The starting design was an antibody Fv modelled against a LytR/AlgR family response regulator transcription factor from Tellurirhabdus bombi. Its CDR-L3 lay along the target's strands, CDR-L1, L2 and H3 met a neighbouring helix, and CDR-H2 touched a strand and a loop.

Target sequence: MKKDILVYLTGEGNYTWLHYLDGNKHLTAQTLKFLQTLLPNYIRIHKSILVNPACIRMIRAFPDSLSGAVVLHDGTELPVSRRRWASMRGQLMRTHYSMKPAYS

Starting Fv: VH: EVQLVESGGGLVQPGGSLRLSCAASGYTFRSSAINWVRQAPGKGLEWVGWITPDKGDKTYAADFKRRFTFSLDTSKSTAYLQMNSLRAEDTAVYYCAKQVQDDDDDGQYIGVWGQGTLVTVSS VL: DIQMTQSPSSLSASVGDRVTITCSASQDILKVLNWYQQKPGKAPKVLIYFANRLESGVPSRFSGSGSGTDFTLTISSLQPEDFATYYCQQQFELVFTFGQGTKVEIK

Structure prediction before any mutation:
Amino acid sequence: MKKDILVYLTGEGNYTWLHYLDGNKHLTAQTLKFLQTLLPNYIRIHKSILVNPACIRMIRAFPDSLSGAVVLHDGTELPVSRRRWASMRGQLMRTHYSMKPAYS
Amino acid sequence: EVQLVESGGGLVQPGGSLRLSCAASGYTFRSSAINWVRQAPGKGLEWVGWITPDKGDKTYAADFKRRFTFSLDTSKSTAYLQMNSLRAEDTAVYYCAKQVQDDDDDGQYIGVWGQGTLVTVSS
Amino acid sequence: DIQMTQSPSSLSASVGDRVTITCSASQDILKVLNWYQQKPGKAPKVLIYFANRLESGVPSRFSGSGSGTDFTLTISSLQPEDFATYYCQQQFELVFTFGQGTKVEIK
């Protein structure tokens, strides 16, 4: 079975975990910053998280803390940092809508 | 001018040990990983592993993990490869090579190589 | 470990020819692949890094392409000094691997 859909990446110092759709993980000795340059369509939602927008099911807002999260198709929730939430929520909503079927 | 100079190669009997040195100059030693790569006569390049001078993280290719050990002397800007339980198939030129960093996105790749030192394991 | 397979193992070409060497990875490595040139008795030197980025000082007749699993090194007009062995190398995973090499001989 071929599993080649990359869902999100998490940075840890000079290393990055790549998380795939089938649940497999891969560790690379490259920074999240560098990998972002190879994945220009992915969205940096947190200093340590880069997400494939095609894998986002929905966006949650947390008004009490002025923050948000992305929810993946398997239910996984990934935090959007406060700084990035303040500046990016419009982009996240557009990305979310562009991946859903249009209502007819 | 960035330079890497390997030394310590020579003739050794099977079962013996040898320590290779990689003396680095022309850059901040703590800023870049050092890789060890070997090449048996007439054969291709084989990655042995790497060590980071700033944190001392080490990764070895599986075939070498039990017999080879990396270490550093940061005061001398020198990396070491300790080879134990040597076999005839360890006969090779051993290179050290430093990673360089792309200024734009911090990506790292092996960009500067030493000239290599020959290790011969023979009875 | 990620296996890197180069093709061809060797080739002969004339000065001025366009030469193409391929490298296939056993799994997706994005663009985390480098190309090295090695002349007899010399250390390798980097030509291309991250699939398509030309190292400073390397002639523009060298170029790289590819992403995922299939990568190509091209020499647009072969010169006598390009007689060498060429290696691809991945550093996508923690354990780096080289291809077996491609020897380029000038007719």

All structures and binding changes here were computed, with nothing measured in the lab. Numbering is sequential along each chain; antibody residues are marked heavy or light, and the others are the target's.

Round 1 put leucine in place of light Phe50, which rested against Phe34 on the target helix. The mutation was predicted to weaken binding greatly, and no reliable pose emerged. Leucine's shape may have fitted poorly in these surroundings.

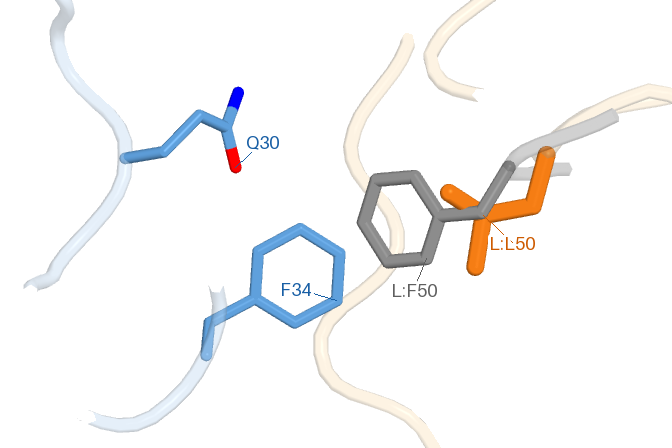
Leucine in place of light Phe50 near Gln30 and Phe34, with the old side chain gray, the new one orange and target residues blue. Each close-up shows one of several predicted models, with close polar atoms joined by dashes; the description keeps to bonds found in a majority of the models.

Round 2 combined leucine in place of light Gln91, which grazed Thr28 and Gln30, with glutamine in place of light Leu94, which packed against Tyr15, Leu27, Thr28 and Ala29. The pair scored far below the start and could not be placed confidently. Putting a polar amide on that largely hydrophobic patch was one plausible cost.

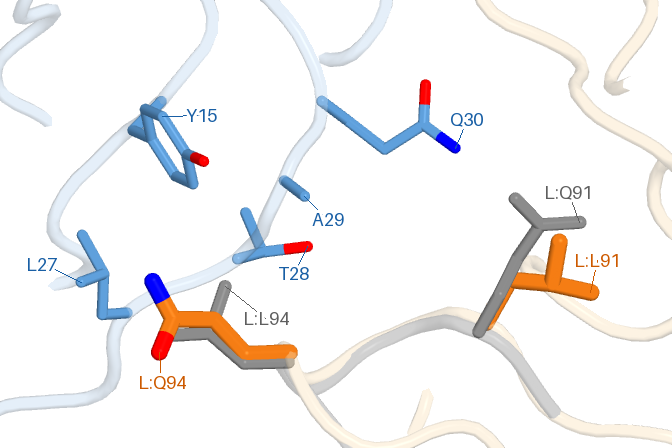
Light Leu91 and Gln94, overlaid on the earlier pose, near Tyr15 and Leu27 through Gln30.

Round 3 tried glutamine in place of heavy Asp104, which only brushed Lys33. Predicted binding was essentially unchanged, so the start remained the current lead. Glutamine made the same glancing contact, suggesting this charge mattered little.

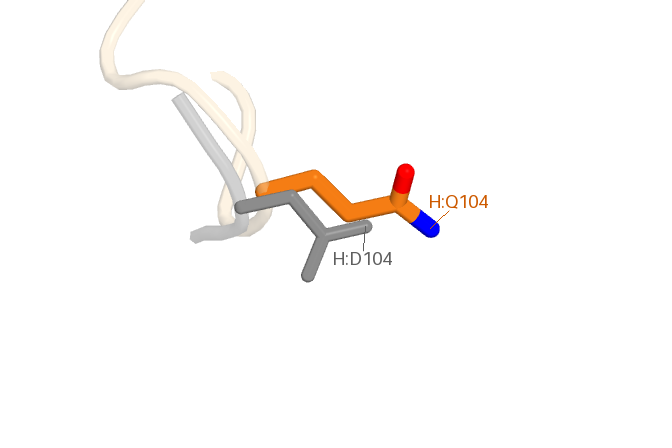
Glutamine in place of heavy Asp104, with no target residue close enough to draw.

Round 4 put tyrosine in place of both light Phe50 and light Arg53, and arginine in place of light Leu94. The originals had respectively contacted Phe34, skimmed the helix and covered the Tyr15 patch. This was a much poorer predicted binder, without a dependable pose. Burying a charge on that patch may have contributed.

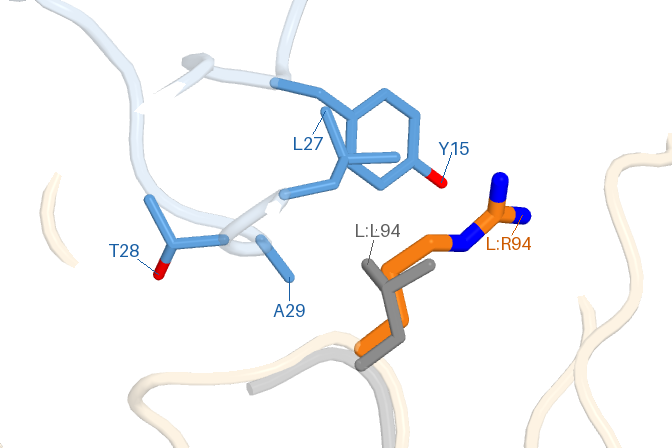
Arginine in place of light Leu94, beside Tyr15, Leu27, Thr28 and Ala29.

Round 5 introduced serine in place of heavy Asp57, which hydrogen-bonded to Tyr15, and lysine in place of light Arg53, at the helix's edge. The variant scored far below the current lead, and its placement was uncertain. The shorter serine possibly failed to reach Tyr15.

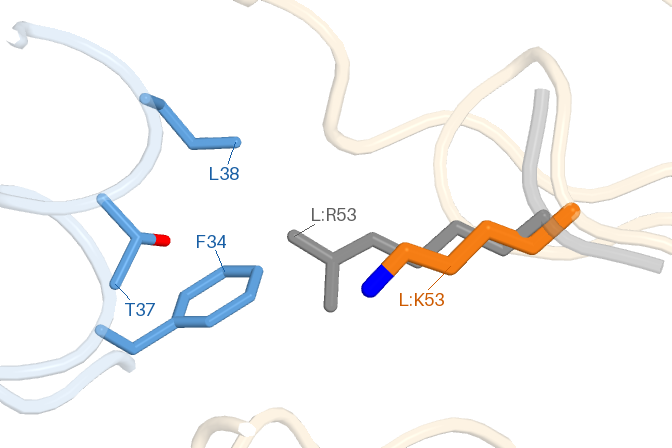
Lysine in place of light Arg53, near Phe34, Thr37 and Leu38.

Round 6 put leucine in place of light Arg53, glutamate in place of light Gln91 and leucine in place of light Phe92. The first two had made marginal contacts, while the phenylalanine lay against Leu18 and His26 with a backbone hydrogen bond to Thr28. Together they were predicted to strengthen binding, and this became the current lead.

Light Leu92 kept the Leu18 and Thr28 contacts, light Glu91 gained a backbone hydrogen bond to Gln30, and light Leu53 had no lasting partner. Light Leu30 now reached Leu38, light Val32 met Gln30, and heavy Gln108 bonded to Ala29's backbone, although heavy Asp105 lost Thr37 and light Leu94 lost Thr28. The light chain probably seated more closely, but no single mutation could be credited.

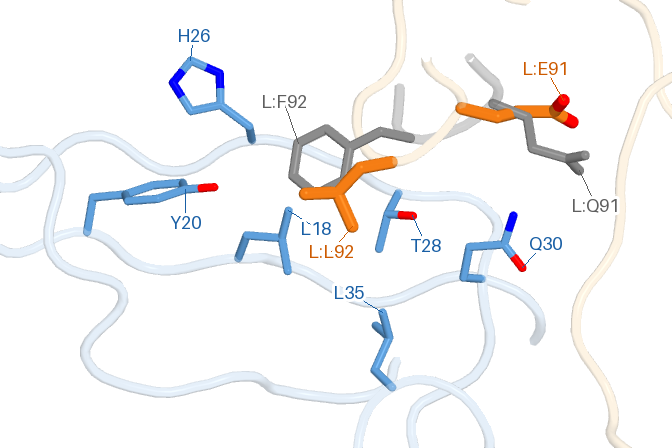
Light Glu91 and Leu92 among Leu18, Tyr20, His26, Thr28, Gln30 and Leu35.

Round 7 tested arginine in place of heavy Gly107, which grazed Gln30 and Phe34, and alanine in place of light Lys31, which leaned on Leu38. It scored far below the new lead. Arginine reached Phe34, but alanine scarcely met Leu38, and both heavy Asp106's salt bridge to Lys33 and the Ala29 hydrogen bond disappeared. The added bulk may have displaced CDR-H3.

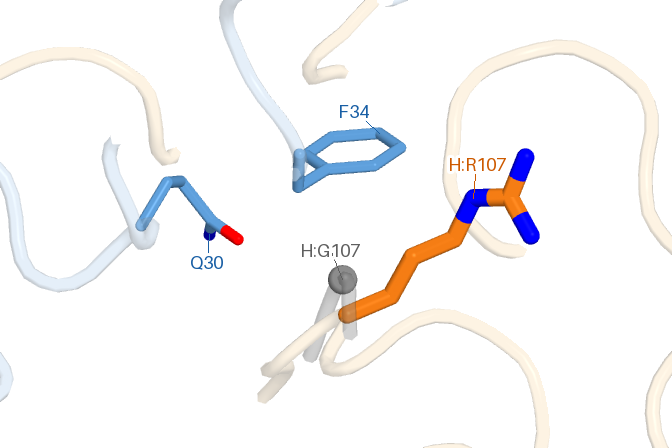
Arginine in place of heavy Gly107, beside Gln30 and Phe34.

Round 8 put glycine in place of heavy Asp106, the salt-bridge partner of Lys33. The result was a better predicted binder and was carried forward. Glycine just brushed Phe34, while heavy Asp105 left Phe34 and took over the bridge. Extra backbone freedom probably let the loop rearrange.

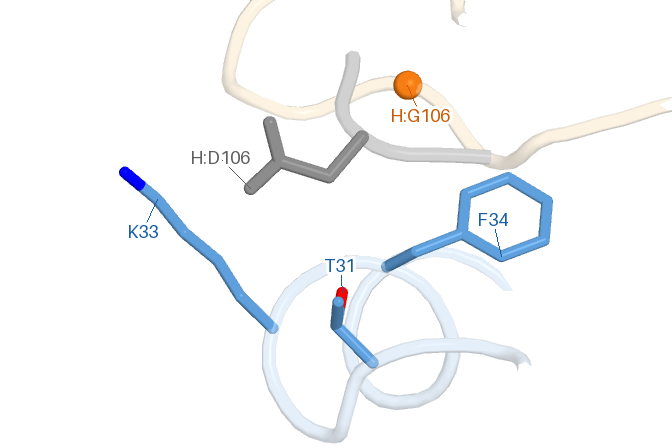
Glycine in place of heavy Asp106, near Thr31, Lys33 and Phe34.

Round 9 paired tyrosine in place of light Gln27, which skimmed Tyr20, with asparagine in place of light Leu92, the partner of Leu18 and Thr28. These were predicted to weaken binding sharply, leaving no trustworthy pose. A polar side chain likely suited the greasy Leu18 poorly.

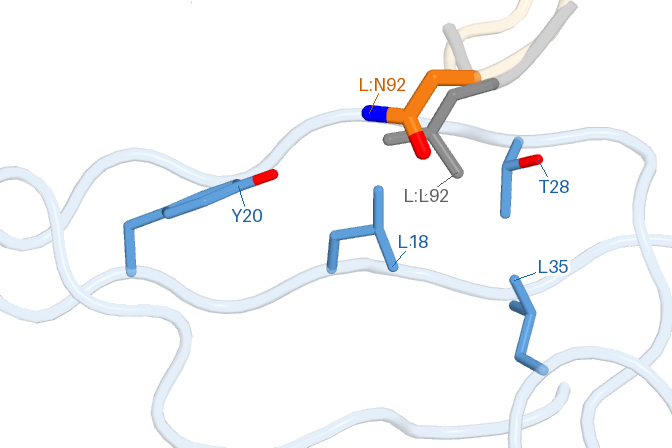
Light Asn92, overlaid on the earlier pose, near Leu18, Tyr20, Thr28 and Leu35.

Round 10 brought leucine in place of heavy Gln108, which hydrogen-bonded to Ala29 and Gln30, and arginine in place of light Glu93, which rested on His26. It scored about level with the current lead and was not kept. Arginine added Leu18 packing and a hydrogen bond to His26, perhaps offsetting the loss of the Ala29 bond and of light Leu94's Tyr15 contact.

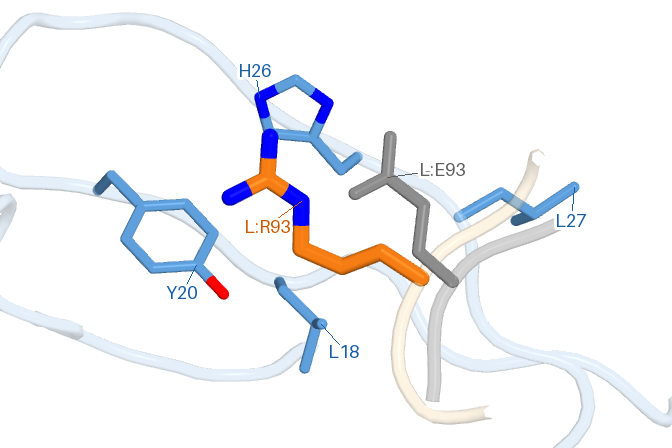
Arginine in place of light Glu93, near Leu18, Tyr20, His26 and Leu27.

Round 11 put aspartate in place of both heavy Gly106 and heavy Gly107, which grazed Phe34, and glycine in place of light Lys31, by then only brushing Leu38. This was a far poorer predicted binder with no settled pose. Lengthening an already acidic stretch may have distorted CDR-H3.

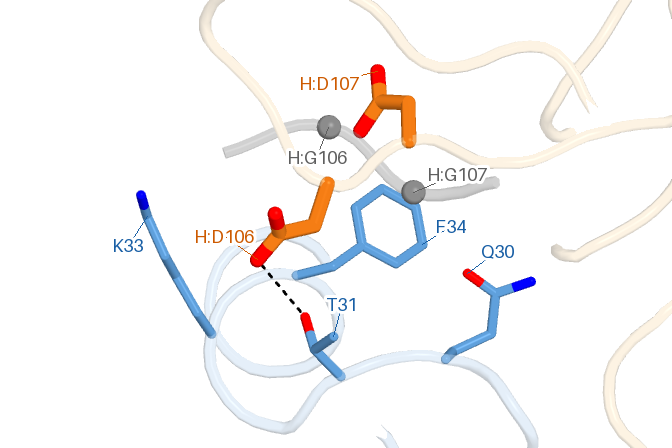
Heavy Asp106 and Asp107 near Gln30, Thr31, Lys33 and Phe34.

Round 12 tried valine in place of light Leu92, which contacted Leu18 and Thr28. The mutation scored far below the current lead. The backbone bond to Thr28 survived, but Leu18 packing vanished, as did heavy Asp105's salt bridge. Valine was probably too short to reach Leu18.

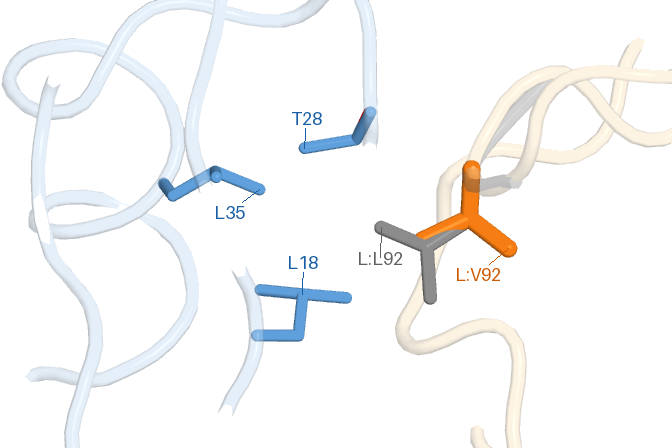
Valine in place of light Leu92, near Leu18, Thr28 and Leu35.

Round 13 used phenylalanine in place of heavy Gly107, close to Gln30 and Phe34, and valine in place of light Leu94, which packed against Tyr15 and Leu27 and paired with Leu27's backbone. Predicted binding weakened greatly, and the pose was unresolved. Crowding in CDR-H3 or reduced reach in CDR-L3 could have been responsible.

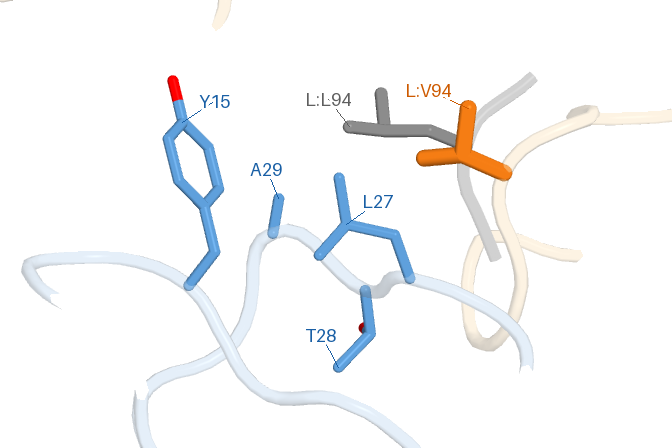
Valine in place of light Leu94, beside Tyr15, Leu27, Thr28 and Ala29.

Round 14 put asparagine in place of heavy Asp102, which had no stable target contact, and valine in place of light Phe50, still against Phe34. The pair scored above the current lead and replaced it. Valine held Phe34, asparagine stayed unengaged and light Lys31 regained Leu38, while the Lys33 bridge and heavy Gln108's bond to Gln30 were lost. Compact valine may have let the helix approach, though the contacts did not explain why leucine had fared so differently in the starting background.

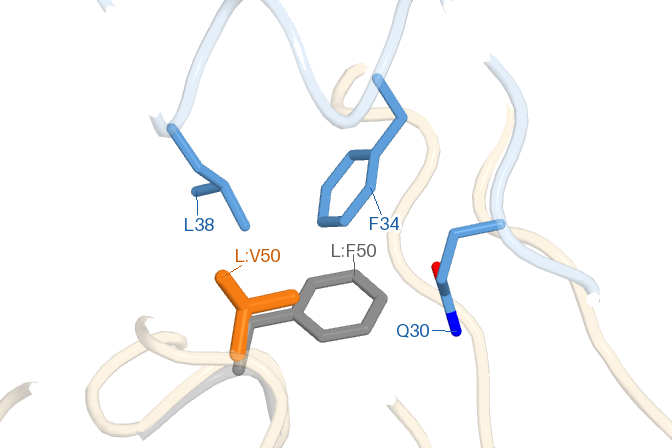
Valine in place of light Phe50, near Gln30, Phe34 and Leu38.

Round 15 introduced tryptophan in place of light Val32 and leucine in place of light Glu91, both partners of Gln30, plus histidine in place of light Glu93, on His26. The variant was a much poorer predicted binder and lacked a convincing pose. Tryptophan may have overfilled the space beside Gln30.

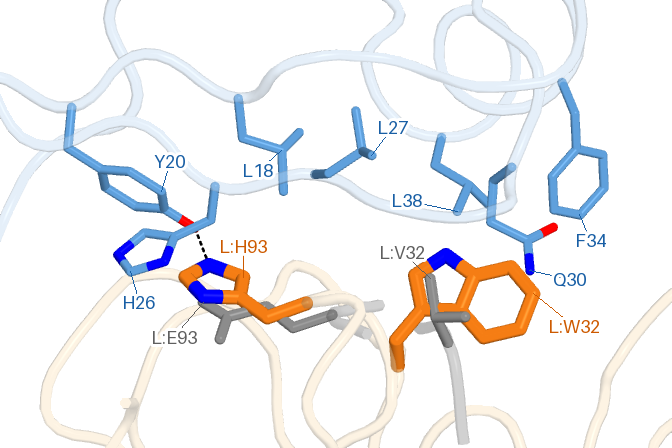
Light Trp32 and His93, with target residues including His26, Gln30, Phe34 and Leu38.

Round 16 put phenylalanine in place of light Leu92, alanine in place of light Glu93 and proline in place of light Leu94, a stretch that gripped Tyr15, Leu18 and His26 through Ala29. It scored far below the current lead. The pose shifted, bringing proline onto His26 and the heavy chain against Tyr15, and light Glu91 lost its Gln30 bond. Proline has no backbone NH, which may have broken the pairing with Leu27.

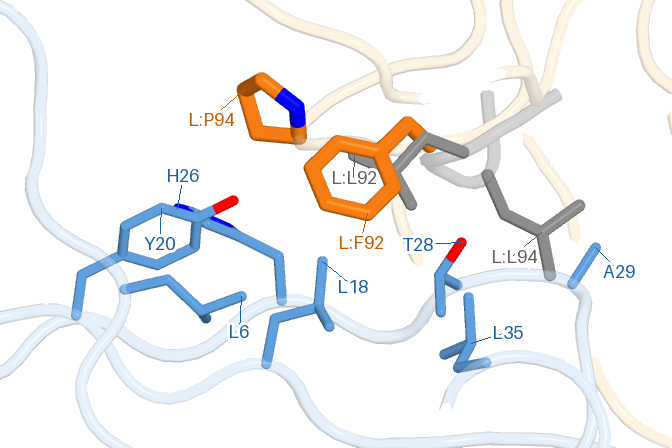
Light Phe92 and Pro94, with target residues including Leu18, His26, Thr28 and Ala29.

Round 17 combined phenylalanine in place of heavy Gln101, tryptophan in place of heavy Gly106 and histidine in place of light Val32. The originals had respectively grazed Thr31, grazed Phe34 and packed against Gln30. The set was predicted to weaken binding severely, with no clear pose, possibly because the larger rings lacked room.

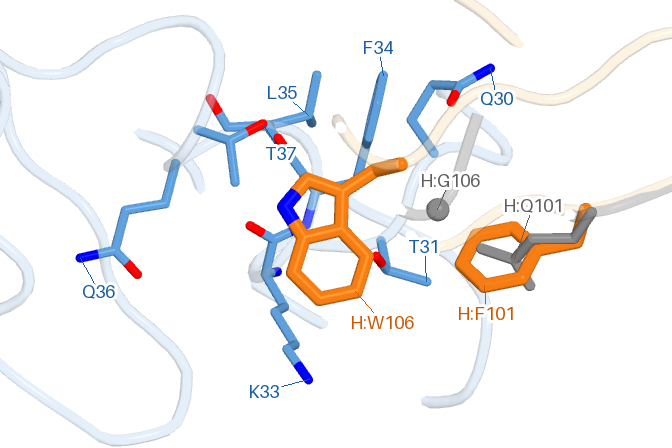
Heavy Phe101 and Trp106, overlaid on the earlier pose, near Gln30, Thr31 and Lys33 through Thr37.

Round 18 tried aspartate in place of light Asn52, which had no regular target partner, and serine in place of light Glu93, on His26. It scored about the same, and the current lead stood. Neither new residue engaged the target, light Leu30 lost Leu38, and the backbone bond to Leu27 went too. The contacts did not explain why this cost so little.

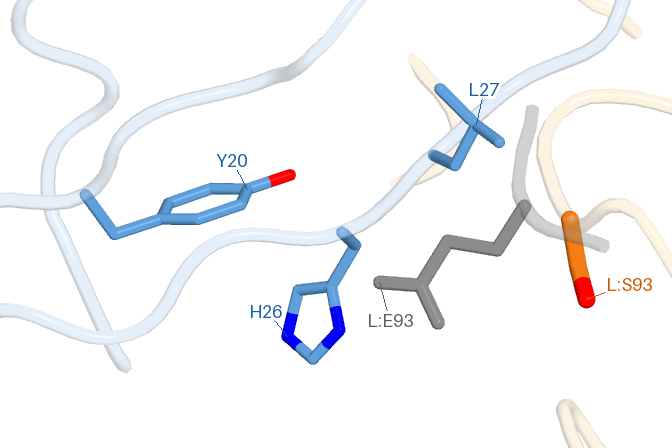
Serine in place of light Glu93, near Tyr20, His26 and Leu27.

The best design came from round 14, carrying heavy Asn102 and Gly106 with light Val50, Leu53, Glu91 and Leu92. It was a far better predicted binder than the start, with a confidently modelled interface.

Final Fv: VH: EVQLVESGGGLVQPGGSLRLSCAASGYTFRSSAINWVRQAPGKGLEWVGWITPDKGDKTYAADFKRRFTFSLDTSKSTAYLQMNSLRAEDTAVYYCAKQVQNDDDGGQYIGVWGQGTLVTVSS VL: DIQMTQSPSSLSASVGDRVTITCSASQDILKVLNWYQQKPGKAPKVLIYVANLLESGVPSRFSGSGSGTDFTLTISSLQPEDFATYYCQQELELVFTFGQGTKVEIK

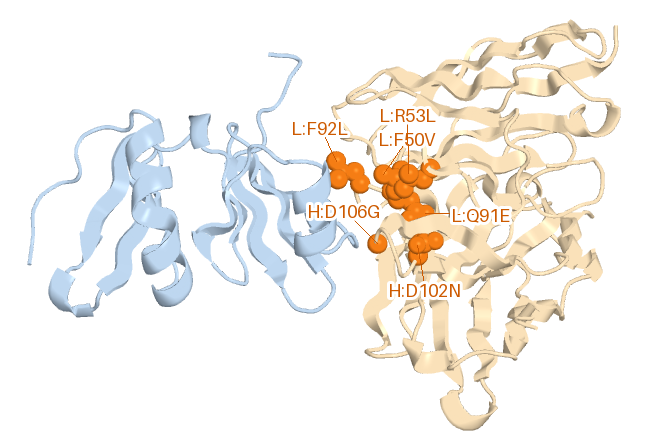
The final complex, with the target pale blue, the binder pale orange and side chains changed from the start as orange spheres.

Overall, the predictions favored an interface carried mostly by the light chain. On the strands, that meant leucine at light 92 against Leu18 and at light 94 against Tyr15 and Ala29, supported by CDR-L3 backbone hydrogen bonds to Leu27, Thr28 and Gln30. Around the helix, it meant aliphatic packing: light Val50 on Phe34, light Leu30 and Lys31 on Leu38, and light Val32 on Gln30. Heavy Trp50 and Gln108 held Ala29, glycine was favored at heavy 106 and 107, and light 93 tolerated arginine or serine.

The predictions argued against shortening light Leu92 and, in the starting background, against leucine at light 50. Combined mutations suggested, less firmly, avoiding polar residues at light 92 or 94, valine or proline at light 94, and bulk at light 32 or the two CDR-H3 glycines.